The target is the biotin carboxyl carrier protein of bacterial acetyl-CoA carboxylase.

Target sequence: MVGTFYRAPSPNVEPYVQEGDVVKEGQILCIIEAMKLMNEIESKAAGRIVKILVENGHGVEYGQPLFLIEPGR

Starting minibinder: GDVGENDDNGTLEEVLEIAADVIVDILLAQGIDDDDDIARFIERIDFVFADDDDEDEEEFRKKLLEKVIEKVRERQ

Predicted structure:
Amino acid sequence: MVGTFYRAPSPNVEPYVQEGDVVKEGQILCIIEAMKLMNEIESKAAGRIVKILVENGHGVEYGQPLFLIEPGR
Amino acid sequence: GDVGENDDNGTLEEVLEIAADVIVDILLAQGIDDDDDIARFIERIDFVFADDDDEDEEEFRKKLLEKVIEKVRERQ
């Protein structure tokens, strides 16, 4: 486990993104919390979020994909 | 490969299965079942990973392609 996946910066805040959302390069998609440090994960490309592959509050590992994004064409 | 894969799988194998099922549903909805077209579709897909290692992404994509092709053929 490399950290914990969160869809929002806190429990009372709306998620950064939802399935079906169009995102831009550099857009923050989620937080990975490790050892009380919050790492913002950015999209590398513009596109539409097809699937969020991890549930909020669940652990993630090295090499684990978090989002499936179809480029916006 | 059999039932043990699903029960013994860690997070990565579970995610691979989920991603493959999603892609297969999209491909079948579009009528795509040719191996070259499937590969091109998967290459267009961007995955966001928990780490910055491009080698992990490449390995995942290779496993994903193989699994998607297999699933598409099984559903024909």
């Amino acid at each position: 486990m490399v950290g914990t996946f969160y869809r929002a910066p806190s429990p009372n805040v709306e998620p950064y993104v939802q399935e079906g959302d169009v995102v831009k390069e550099g857009q923050i998609l989620c937080i990975i919390e490790a050892m009380k440090l919050m790492n913002e994960i950015e999209s590398k490309a513009a596109g539409r979020i097809v699937k969020i592959l991890v549930e909020n509050g669940h652990g993630v590992e090295y090499g684990q994909p978090l989002f499936l994004i179809e480029p916006g064409r | 490969g059999d039932v043990g894969e699903n029960d013994d799988n860690g997070t990565l194998e579970e995610v691979l299965e989920i991603a493959a099922d999603v892609i297969v549903d999209i491909l079948l909805a579009q009528g795509i079942d040719d191996d070259d077209d499937i590969a091109r579709f998967i290459e267009r897909i961007d995955f966001v990973f928990a780490d910055d290692d491009d080698e992990d992404e490449e390995e995942f994509r290779k496993k994903l392609l193989e699994k998607v092709i297999e699933k598409v053929r099984e559903r024909q």

All structures and binding changes described here are computed predictions, not measurements.

What does I26R do in the binder's first helix? It raises predicted affinity. The isoleucine only grazes target V50, whereas the arginine rests against it and forms a salt bridge with target E70. Arginine probably suits this spot because its long stem can cover a nonpolar residue while its charged tip reaches an acid. This design becomes the reference, the best so far and the base for further edits.

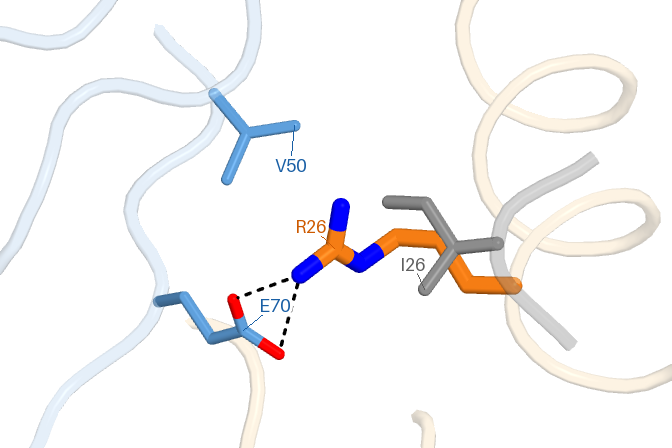
I26R beside target V50 and E70, with the old side chain gray, the new one orange and target residues blue. In every panel, a dashed line is a polar contact in that particular model; the text goes by what most predictions agree on, which may be fewer bonds.

How does N6A+L12R+A19V+I45F fare? Predicted binding is about the same, so the reference stays. Binder R12 trades contact with target Q64 for a salt bridge to E61 and a hydrogen bond to the Y62 backbone. Binder V19 meets target L53, while F45 keeps the isoleucine's partners and position 6 stays unengaged. Binder V15, V22 and I23 lose contacts, which may offset the gains.

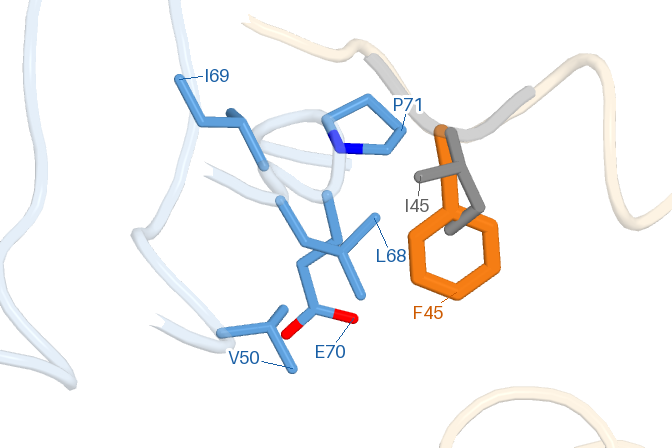
I45F with target V50, L68, I69, E70 and P71.

What comes of I23A+D46P+F49L+A50H? It is a far poorer predicted binder and is dropped. In the reference, binder I23 touches target L68, F49 covers target G63 to P65, and D46 and A50 make backbone hydrogen bonds to target I69 and Q64. The variant cannot be placed reliably. Proline lacks a backbone NH and might disrupt strand pairing, but no edit is tested alone.

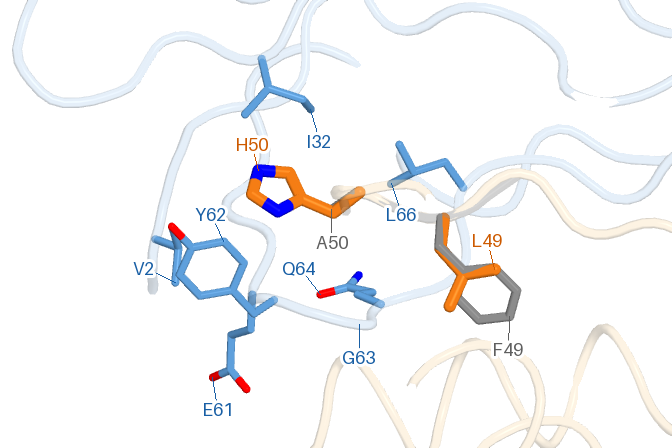
A50H+F49L near target E61, Y62, G63, Q64 and L66.

Does V48D+D51A make a difference? It is expected to hurt, and is not kept. Binder V48, on the strand, lies against target L29 and F67 and pairs with the backbone of L66 and F67. Aspartate exchanges all this for a hydrogen bond to the target's K44 backbone, plausibly because a charge fits poorly among nonpolar groups. Binder A51 still touches target Y62 but loses the hydrogen bond to G63, which may also matter.

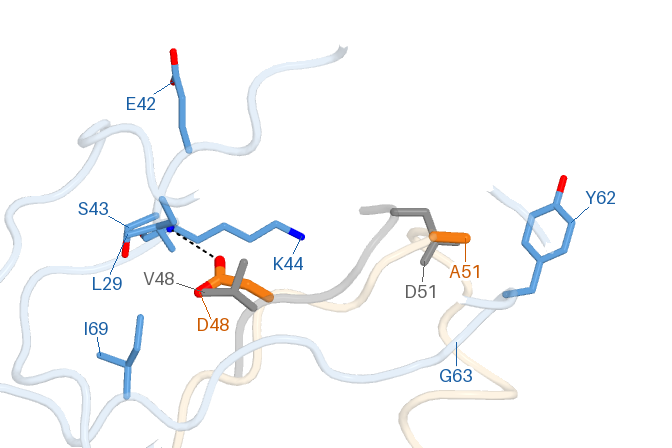
V48D+D51A with target L29, K44, Y62 and G63.

What about I45F+D46E, where the binder's strand begins? Predicted affinity holds level, and the reference stands. Binder F45 meets target L68 and E70 as the isoleucine does. Binder E46 keeps the backbone bond to target I69 while shifting its packing to A45 and P71. Both edits preserve the side chain's character, which may be why they are tolerated.

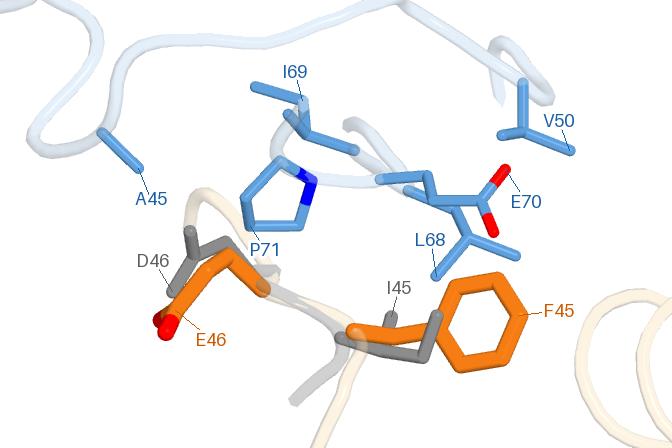
I45F+D46E near target A45, L68, I69, E70 and P71.

Where does T11R+V48I+F49Y+A50V lead? It gives a better predicted binder, which becomes the reference. Binder I48 retains the valine's contacts and also reaches target S43, K44 and I69. Binder V50 adds packing against target V60 and Q64, and R11 hydrogen-bonds to the target's G59 backbone, while Y49 keeps only target P65. Fuller nonpolar packing along the strand is a plausible cause, though the credit belongs to the set.

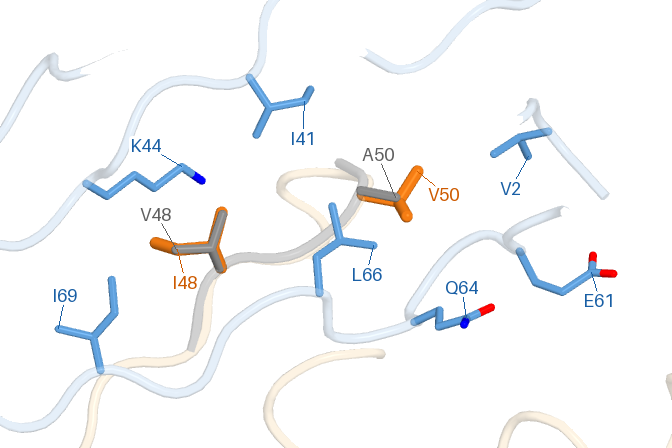
V48I+A50V with target K44, Q64, L66 and I69.

How does A19Y+I23T+R26N+F60I compare? Predicted affinity is far lower, so the edits are discarded. No dependable bound arrangement emerges. In the reference, binder A19 and I23 face target L68, R26 bridges to target E70, and F60 in the third helix rests on target P65. Crowding at position 19, weaker packing or the missing charge could each contribute.

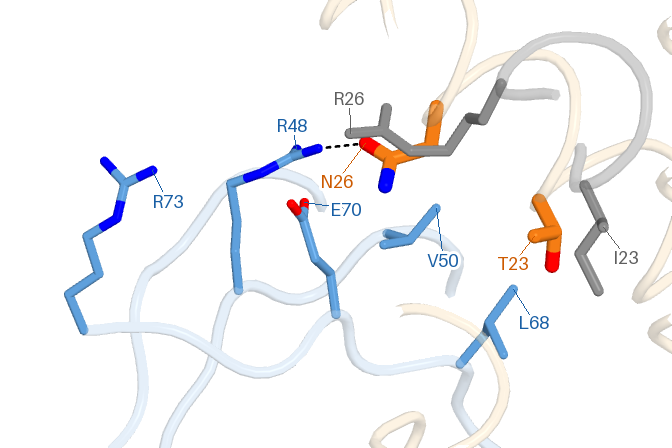
I23T+R26N near target R48, V50, L68 and E70.

What is the effect of F41W+I48L? It is expected to hurt greatly, and the reference stays. Binder F41, in the second helix, brushes target E70, but tryptophan finds no lasting partner. Binder L48 keeps the backbone pairing and reaches target I41 while losing I69. Leucine branches farther from the backbone and favors strands less than isoleucine does, yet these modest contact changes do not explain so large a drop, and tryptophan may share the blame.

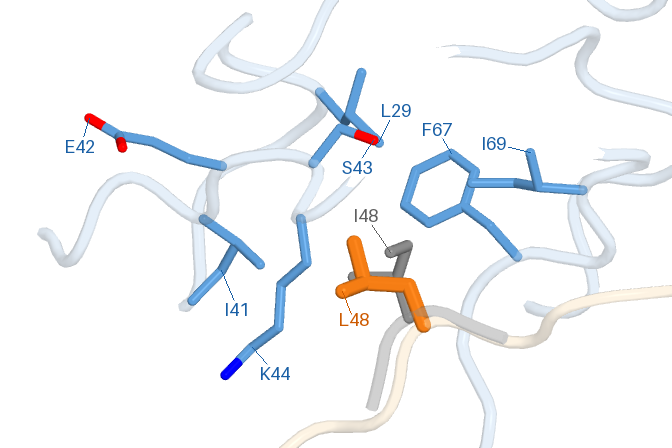
I48L among target L29, I41, K44, F67 and I69.

What happens with A19Y+I23N in the first helix? The result is a much poorer predicted binder and is set aside. The variant has no trustworthy placement on the target. A bulky ring replaces an alanine near target L53 and L68, and a polar amide replaces the isoleucine touching L68. This face of the helix likely needs compact nonpolar side chains.

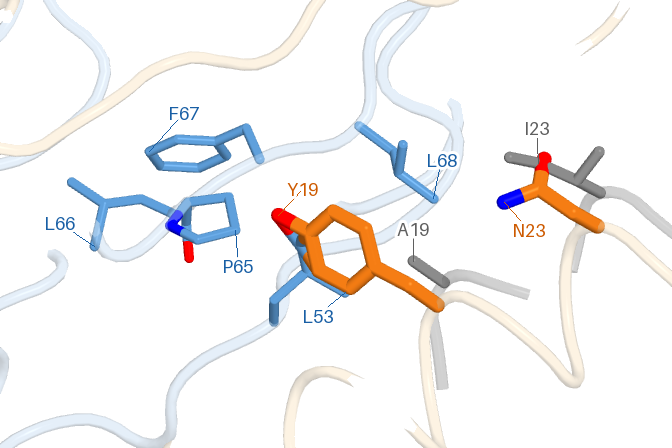
A19Y+I23N facing target L53, P65 and L68.

How does the design respond to L12I+D51G? Predicted affinity is higher, and both edits carry forward. Binder I12 touches target Q64 just as leucine does. Glycine gives up the hydrogen bond to target G63 and most contact with Y62, but neighboring binder V50 now reaches target E61 and Y62, and Y49 gains target Q64. A more flexible loop may let these neighbors settle, though neither edit is isolated.

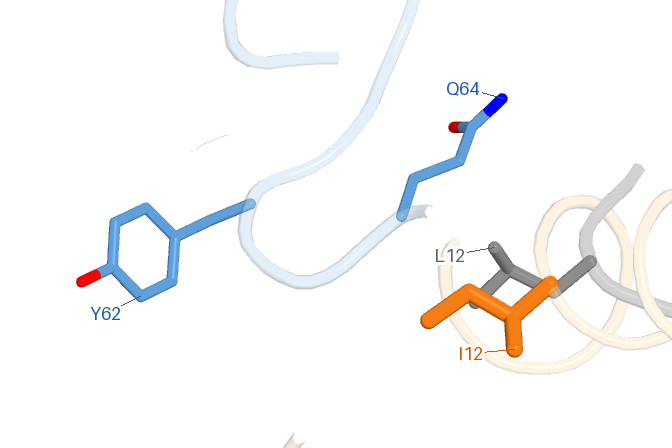
L12I beside target Y62 and Q64.

What does V15A+D53N bring? The pair is expected to help and joins the reference. In the first helix, A15 keeps target P65 but gives up L53 and Q64, while loop residue 53 loses its faint contact with target Y62. Binder D8 also no longer sits close to the like-charged target E61. Less repulsion might contribute, but the contacts offer no clear explanation.

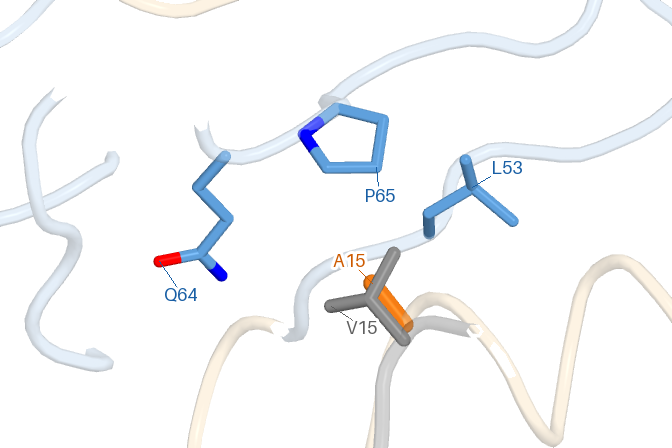
V15A with target L53, Q64 and P65.

How does D46M+F60I turn out? Predicted affinity falls sharply, and the edits are left behind. Binder M46 keeps the backbone bond to target I69 and adds contact with K44 and P71. Binder I60 loses the phenylalanine's hold on target P65 and merely skims G63. Losing that ring, or the acid near target K44, may outweigh the added packing.

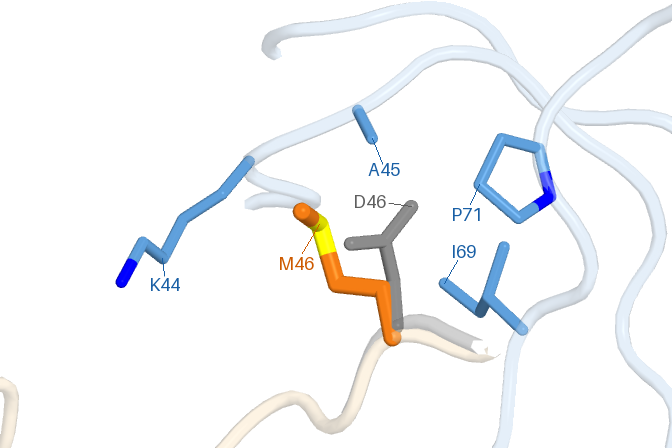
D46M near target K44, A45, I69 and P71.

Does R44E+D46E shift anything? Predicted binding hardly moves, so the reference is retained. Binder position 44, in the second helix, only brushes target P71 with either charge, which may explain why the reversal is tolerated. Binder E46 preserves the aspartate's contact with target A45 and its backbone bond to I69.

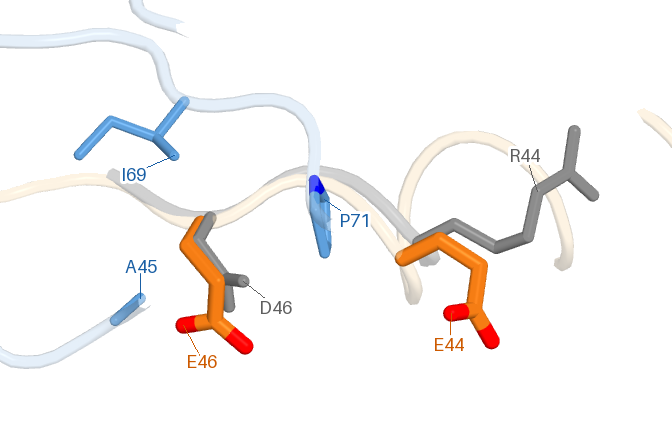
R44E+D46E beside target A45, I69 and P71.

What follows from F41Y+D46E+Y49F+D56I? This step gives a comparable predicted binder and is not adopted. Binder Y41 gains a hydrogen bond to target E70, E46 adds target P71, and I56 extends from target G63 to Y62. Binder F49 keeps the tyrosine's partners, suggesting that the hydroxyl is dispensable. Binder V22 loses target L68, and the new contacts bring no net benefit.

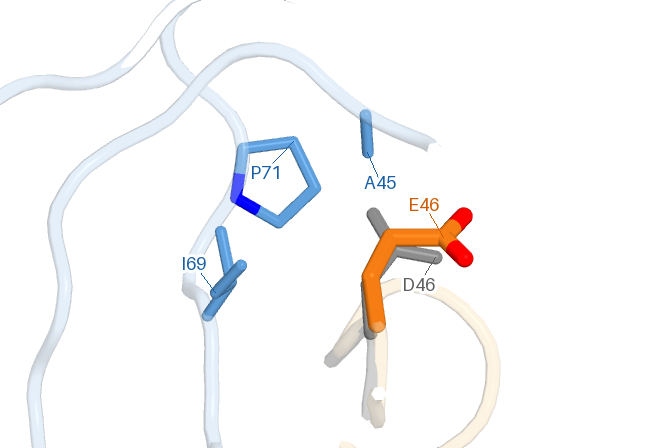
D46E with target A45, I69 and P71.

What does R11A do on its own? It leaves predicted affinity essentially unchanged, and R11 stays. The arginine lies along target M1, G59, V60 and E61 and hydrogen-bonds to the G59 backbone, whereas alanine just grazes target Q64. These contacts evidently add little here, hinting that the earlier gain involving T11R comes from its companion edits.

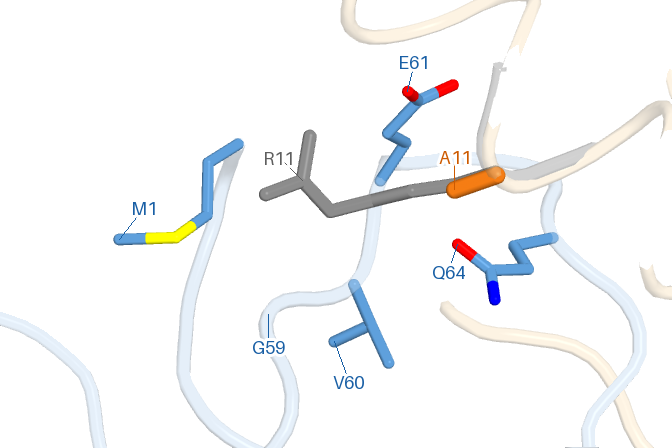
R11A near target M1, G59, V60, E61 and Q64.

How does D46F+Y49S perform? It is expected to hurt badly and is rejected. Binder F46 adds packing against target K44, I69 and P71, but S49 only skirts the target Q64 and P65 surface that tyrosine covers. Binder D52 also loses its salt bridge to target K44. Either the missing ring at 49 or the replaced acid at 46 could be responsible.

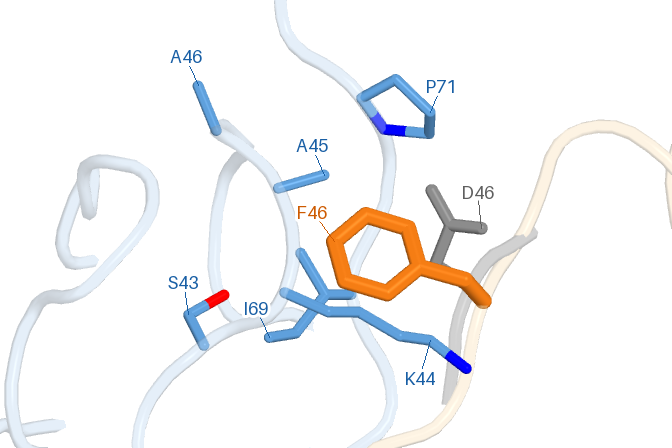
D46F among target K44, A45, I69 and P71.

The best design overall carries T11R+L12I+V15A+I26R+V48I+F49Y+A50V+D51G+D53N. It is a far better predicted binder than the start, with a confidently modelled interface.

Final sequence: GDVGENDDNGRIEEALEIAADVIVDRLLAQGIDDDDDIARFIERIDFIYVGDNDEDEEEFRKKLLEKVIEKVRERQ

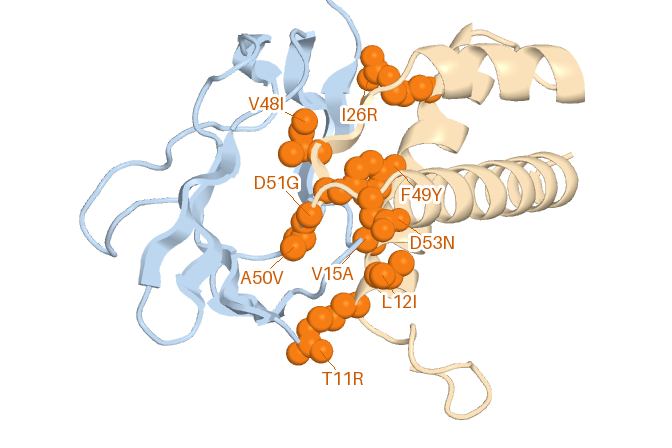
The final complex, with the target pale blue, the binder pale orange and side chains that differ from the start as orange spheres.

The predictions favor a binder whose residues 46 to 50 pair with the target backbone between G63 and I69. Along that stretch they prefer an acid at 46, a beta-branched nonpolar residue such as isoleucine at 48, an aromatic ring at 49 and valine at 50, with glycine following. Binder F47 covers target L53 and L68, and F60 joins Y49 over target P65. On the first helix, they favor a small residue at 19, isoleucine at 23 against target L68, and arginine at 26 beside target E70, the only gain traced to a single edit. Binder positions 11, 44 and 45 appear more forgiving.

The predictions disfavor designs with tyrosine at binder position 19, small or polar residues at 23, proline or large nonpolar residues at 46, aspartate or leucine at 48, or no ring at 49 or 60. These warnings all come from combined edits, so each residue's share remains uncertain.